Minibinder swaps against a Streptomyces pentapeptide repeat protein

The starting design was an 82-residue minibinder that lay along an exposed strand of its target, a pentapeptide repeat-containing protein from an unclassified Streptomyces (possibly one domain of it). All structures and binding outcomes here were predicted, and nothing was measured.

Target: MADTMSAMDKVVTAKEDLASRRRYAALQRESFDGGHLASMRLQQVWFTRCTFRRADLRQATLDGCRFKLCDLRGANLSGASLRGVCLAGCDLTGAGLRGRS

Starting binder: PSEEEIKSALREILKDYGIDPTLPITLSIDKHGNVVVISKYGGRVDILVLSREQLYERLKAKGKPEMVEATIALAKKEMAAQ

In silico complex, binder last:
Amino acid sequence: MADTMSAMDKVVTAKEDLASRRRYAALQRESFDGGHLASMRLQQVWFTRCTFRRADLRQATLDGCRFKLCDLRGANLSGASLRGVCLAGCDLTGAGLRGRS
Amino acid sequence: PSEEEIKSALREILKDYGIDPTLPITLSIDKHGNVVVISKYGGRVDILVLSREQLYERLKAKGKPEMVEATIALAKKEMAAQ
């Protein structure tokens, strides 16, 4: 029963959890592939070995977030706020970073 | 400060974020005025984005708060040369 949660349901749950913490949140090996995360607001969240393949992050606020060893292939980060962001060891192949902030 | 001194300080900051400090870096400015520090290797890219205030805080922690304006100027110069 509880083991059938979809990737979209997990993304929504993670977004709600992150909003309640504002910082010090750390996520490991989570999938946000294809996630509808446009205009999402995250601050000082650390992602390690997470995936965001083809995720929609347009206009998201990602200030202070860190992405270590994450897969962002095809992610759309157009117009995202990236103040204080660190991307280390990430795969950005095909990611939409033009117009990044 | 010289370009070499600025980039040496920036590499120490990158090291704090787990980015390899021995690789060449390039600088740019994004459309919001943030300094973007870029290191490329093996088909991958490491990126650190710092607002002016964050750049100041990071440089101050390295004993070099006076390098803020020179760092911004170097980033503008490198972006213009691209």

The binder's third strand paired with the target's through backbone hydrogen bonds, I47 to target L87 and V49 to target G84 and V85. Binder Y17, I19 and L48 gathered around target C86. At one end of the pairing, binder R44 and D46 bonded to the backbone of target G89, and at the other, binder S51 and Q54 rested on target R83. Each round made two swaps in the template, the best binder up to that point, and was compared with it.

Round 1. I47R/S51Q changed a third-strand isoleucine that lay against target L87 and a loop serine next to target R83. Taken as a pair, the swaps appeared to strongly disfavor predicted binding. The variant had no reliable pose. Placing a charge against a leucine was a plausible cause, though the glutamine may have contributed.

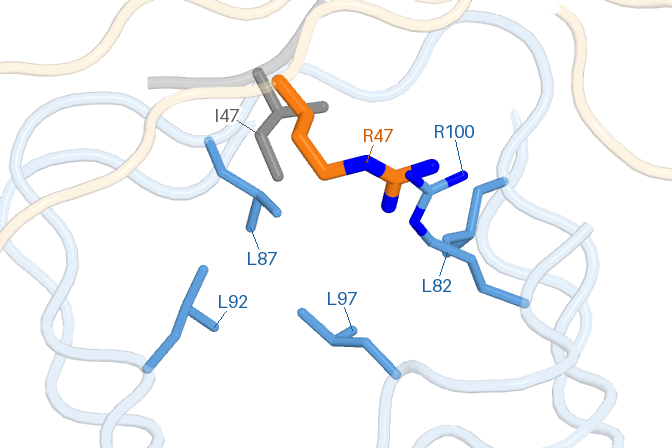
I47R overlaid on the template's pose near target L82, L87, L92 and L97, with the old side chain gray, the new one orange and target residues blue. The close-ups each come from a single predicted structure, whose polar contacts are dashed; some don't hold up in repeat predictions, and the text doesn't count them.

Round 2. Y17F/L48A altered a first-helix tyrosine touching target R66 and C86, and a third-strand leucine also touching that cysteine. In silico, affinity fell steeply relative to the template. The model could not place this binder with confidence. Losing the hydroxyl and shortening the leucine may have loosened the cluster around target C86.

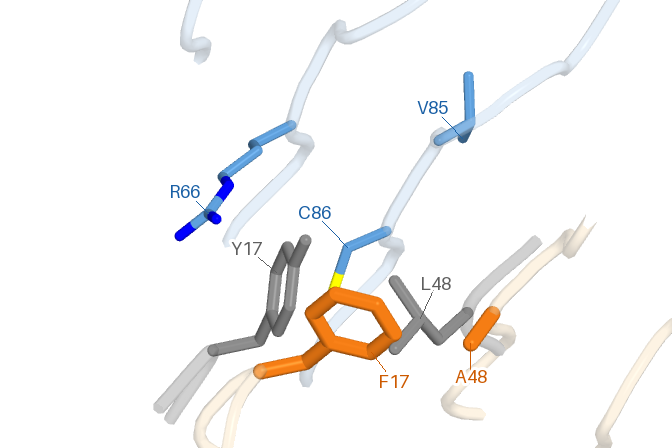
Y17F and L48A with target R66, V85 and C86.

Round 3. I19T/D30Q replaced a loop isoleucine on target C86 and a first-strand aspartate against target S101. The predicted consequence was much worse binding. No dependable pose emerged. Threonine, smaller and more polar than isoleucine, probably covered the cysteine less well, although its effect could not be separated from that of D30Q.

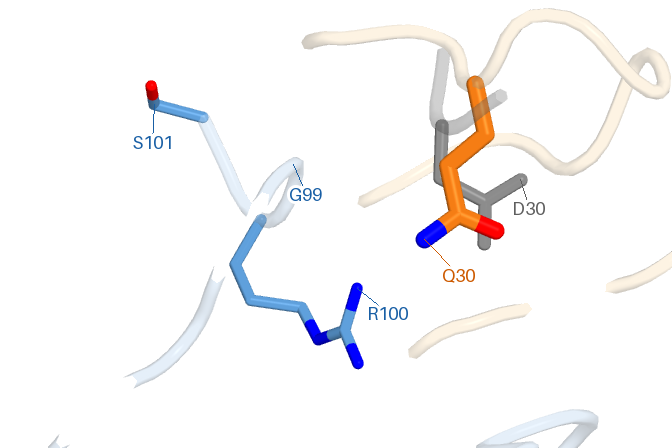
D30Q with target G99, R100 and S101.

Round 4. G43K/I47M changed a loop glycine with no steady target contact and the isoleucine on target L87. The variant behaved as a greatly improved binder in the prediction and became the template. K43 only grazed target C90 and D91, while M47 kept the backbone bond and packing with target L87. Binder V45 gained backbone bonds to target G89 and C90 and packed against target L92. The longer strand pairing probably explained the gain, but either swap could have brought it about.

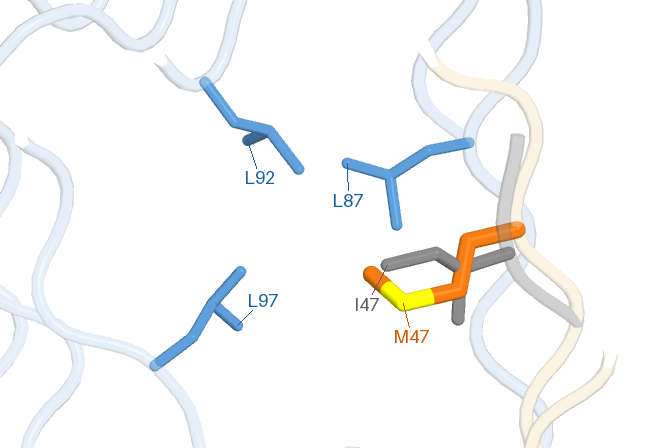
I47M with target L87, L92 and L97.

Round 5. K31W/S51F put aromatic rings at two loop positions, where the lysine had touched target G99 and the serine target R83. No effect on affinity was expected, and the template stayed. W31 lay against target R100 and S101, and F51 against target R83 and G84, but binder Q54 lost its bond to the target G84 backbone. Added packing and the lost bond may have cancelled out.

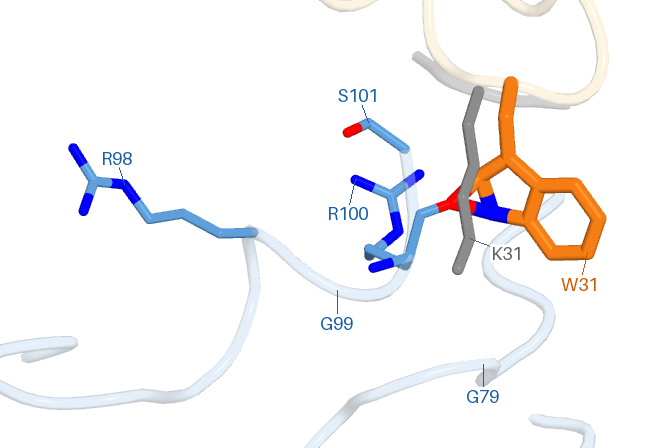
K31W with target G79 and R98 through S101.

Round 6. I19Y/N34Y replaced the isoleucine on target C86 and a second-strand asparagine that just brushed target R83. The variant showed greatly reduced binding in the model. Y34 packed against target R83, and Y19 moved to target L87 and A88, bonding to the leucine's backbone. Neither Y19 nor binder L48 now packed on target C86, suggesting that the new contacts did not make up for uncovering the cysteine.

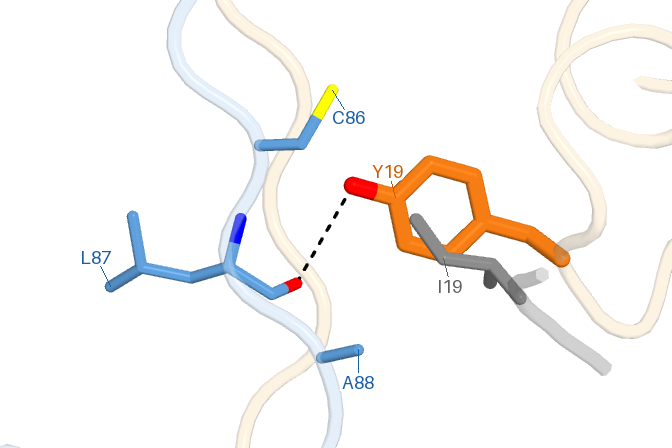
I19Y with target C86, L87 and A88.

Round 7. R44D/Q54H altered both ends of the interface. The third-strand arginine had packed and bonded at target G89, and the second-helix glutamine had touched target R83 and bonded to the target G84 backbone. Together, the swaps appeared to weigh heavily against predicted binding. The pose was uncertain. Aspartate lacks arginine's reach and hydrogen-bond donors, and it may also have been repelled by nearby target D91.

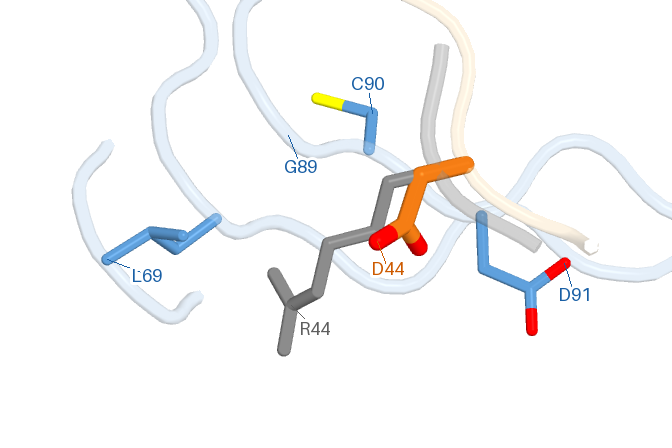
R44D with target L69, G89, C90 and D91.

Round 8. K31V/L48Y changed the lysine on target G99 and the leucine on target C86. Computed affinity dropped far below the template's. V31 kept the glycine contact, and Y48 touched target G84 and C86, but binder I19 lost its hold on the cysteine. The larger ring may have crowded its neighbor out.

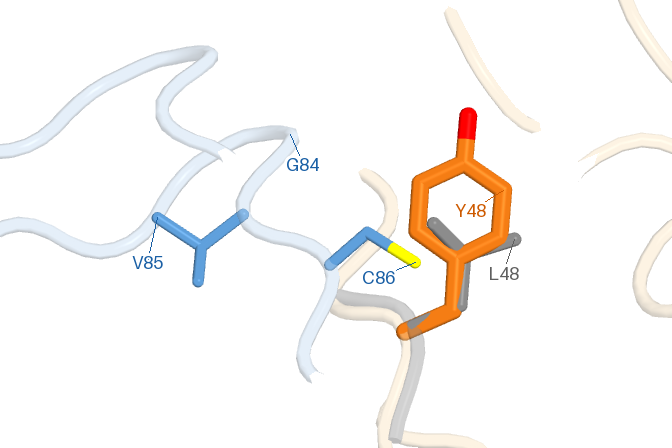
L48Y with target G84, V85 and C86.

Round 9. S28R/K43Y replaced a first-strand serine with no lasting target contact and the lysine that skimmed target C90 and D91. Binding was predicted to worsen. R28 found no partner, and Y43 made only glancing contact with target C90, D91 and L92. Losing a positive charge near the target aspartate might have mattered, but the contacts gave no clear explanation.

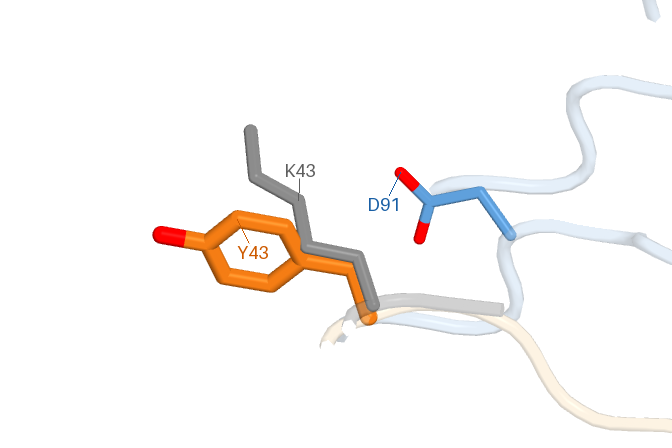
K43Y with target D91.

Round 10. M47F/L48F changed adjacent third-strand residues, which had rested on target L87 and C86 respectively. The variant was modelled as a severely compromised binder. It had no trustworthy pose. Two rigid rings were perhaps too bulky to let the backbones pair closely.

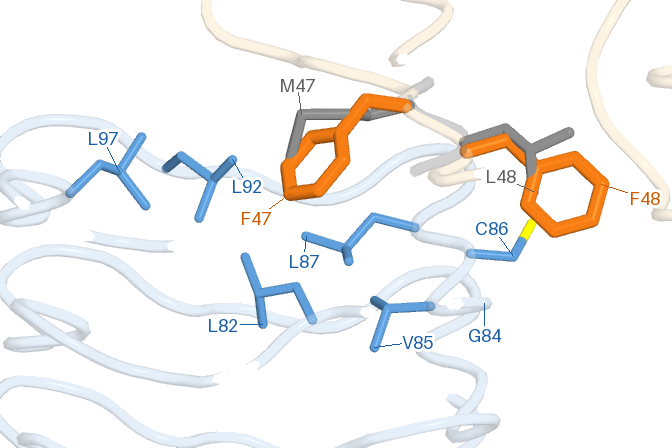
M47F and L48F with target L82, G84 through L87, L92 and L97.

Round 11. I29E/R44Q replaced a first-strand isoleucine without steady target contact and the arginine bonded to target G89. The expected effect on affinity was strongly detrimental. Q44 still packed against the glycine but no longer bonded to its backbone, and E29 gained no contact. As in round 7, losing the arginine was a likely cause, though a charge at 29 could also have unsettled the binder's fold.

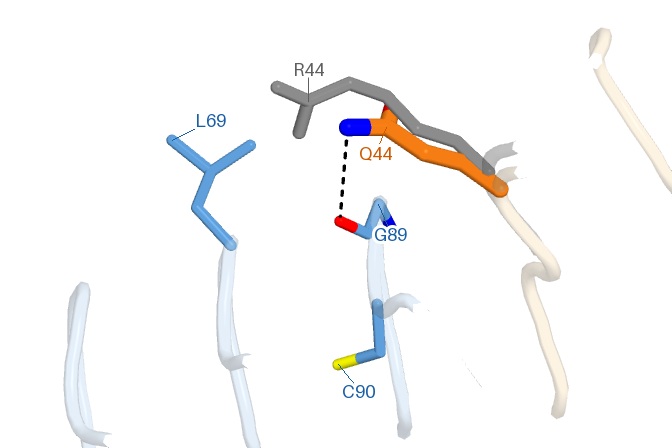
R44Q with target L69, G89 and C90.

Round 12. K31Q/V45K changed the lysine on target G99 and the third-strand valine that paired with target G89 and C90 and touched target L92. The variant showed reduced predicted binding. Q31 bonded to the backbone of target G79, and binder D46 gained packing on target A88. K45 still touched target L92 but lost both backbone bonds. Valine favors strand geometry more than lysine does, so the pairing had probably frayed.

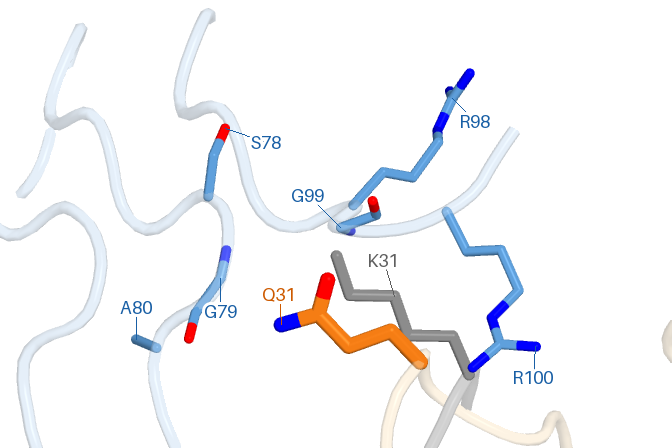
K31Q with target S78 through A80 and R98 through R100.

Round 13. I19L/I38F altered the isoleucine on target C86 and a second-strand isoleucine with no steady target contact. Taken together, the swaps appeared to favor binding in the model, and the variant became the template. L19 kept target C86 while also reaching target A88, and binder Y41 gained a bond to the target G89 backbone. Leucine's shape may have suited this small nonpolar patch better. F38 made no steady contact but could have helped from within the binder.

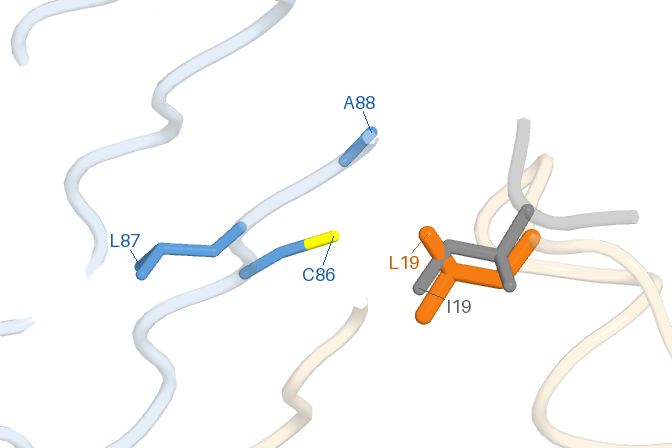
I19L with target C86, L87 and A88.

Round 14. Y17W/V49S replaced the tyrosine on target C86 and the third-strand valine that touched target L82 and paired with target G84 and V85. In silico, affinity declined relative to the template. W17 touched target G84 and C86, S49 kept the valine's contacts and added a bond to the target L82 backbone, and binder M47 gained packing on target V85. These contacts did not explain the decline, though serine would offer the leucine less nonpolar surface.

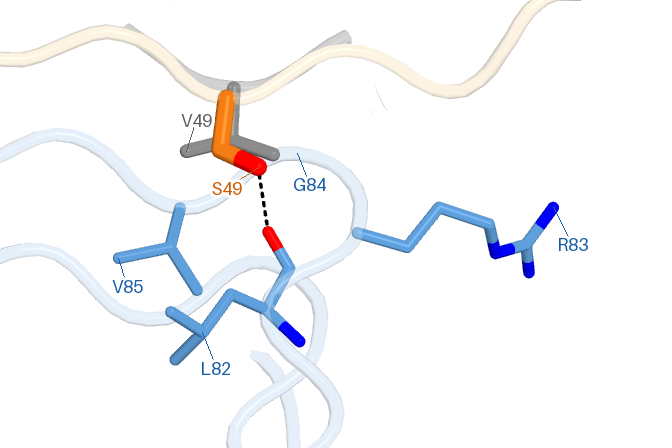
V49S with target L82, R83, G84 and V85.

Round 15. I29N/M79S changed binder residues in the first strand and third helix, neither in steady contact with the target. Predicted binding held level, and the template was kept. The backbone of N29 bonded to target S101, which binder S79 just grazed. Contacts with the last residue of the target chain, likely a mobile one, seemed to count for little.

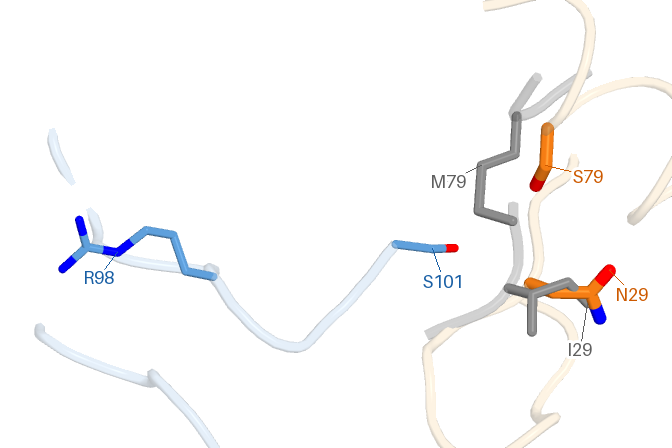
I29N and M79S with target R98 and S101.

Round 16. L19D/S51R replaced the leucine on target C86 and A88 and the serine beside target R83. The variant behaved as a much weaker binder in the prediction. No confident placement was found. Aspartate would put a charge on a nonpolar patch, and arginine would face another arginine, so either could have been responsible.

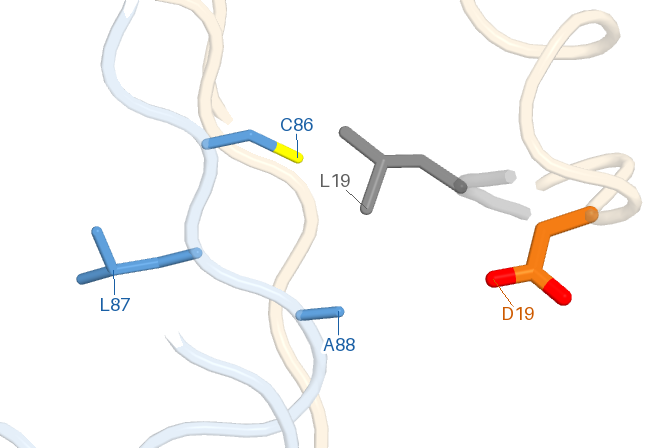
L19D overlaid on the template's pose near target C86, L87 and A88.

Round 17. H32E/Q54D changed a loop histidine that brushed target G79 and A80, and the glutamine that touched target R83 and bonded to target G84. No change in affinity was expected, so the template stood. E32 formed a salt bridge with target R100, and both D54 and binder E53 formed salt bridges with target R83. These probably solvent-exposed pairs may only have offset the lost bond to the glycine backbone.

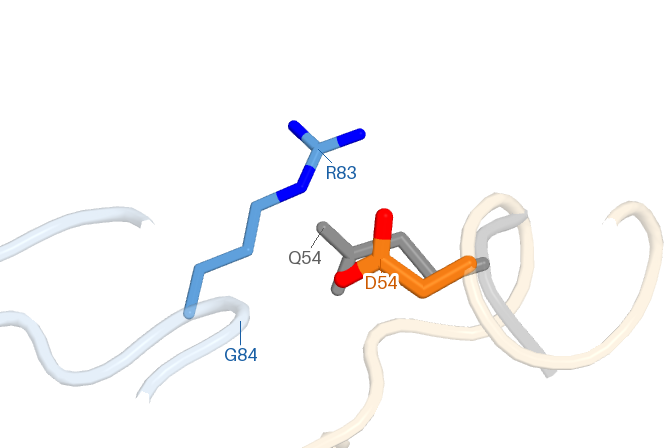
Q54D with target R83 and G84.

The best design was the round 13 variant, which carried I19L/I38F/G43K/I47M. It had a confidently modelled interface and was predicted to bind far better than the starting design.

Final binder: PSEEEIKSALREILKDYGLDPTLPITLSIDKHGNVVVFSKYGKRVDMLVLSREQLYERLKAKGKPEMVEATIALAKKEMAAQ

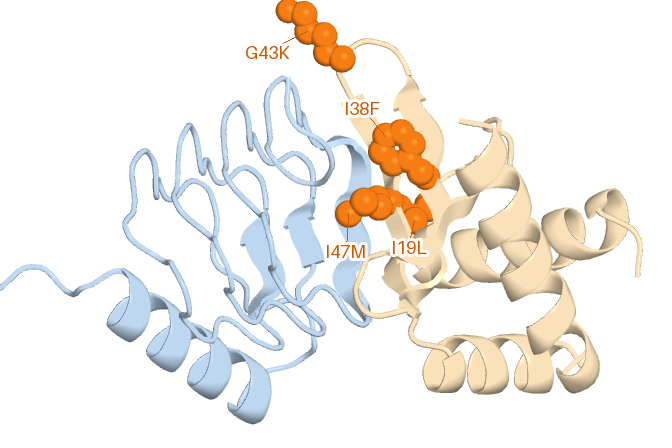
The final complex, with the target pale blue, the binder pale orange and the side chains that differ from the start as orange spheres.

The predictions favored a binder strand paired along target G84 through C90, with moderately sized nonpolar side chains at binder 45, 47 and 49 (valine, methionine and valine) against target L92, L87 and L82. They also favored covering target C86 with binder Y17, L19 and L48, and hydrogen bonding to the target G89 backbone through binder Y41, R44 and D46. Lysine at binder 43 accompanied the largest gain despite its light contact.

Because swaps came in pairs, the blame for any one is inferred. On that basis, the predictions argued against polar or aromatic residues at binder 19, shrinking or enlarging L48, arginine or phenylalanine at 47, and replacing Y17, R44, V45 or V49. Binder positions 31, 32, 51 and 54 tolerated some changes, but extra packing or salt bridges at target R83 and the target's C-terminal tail brought no predicted gain.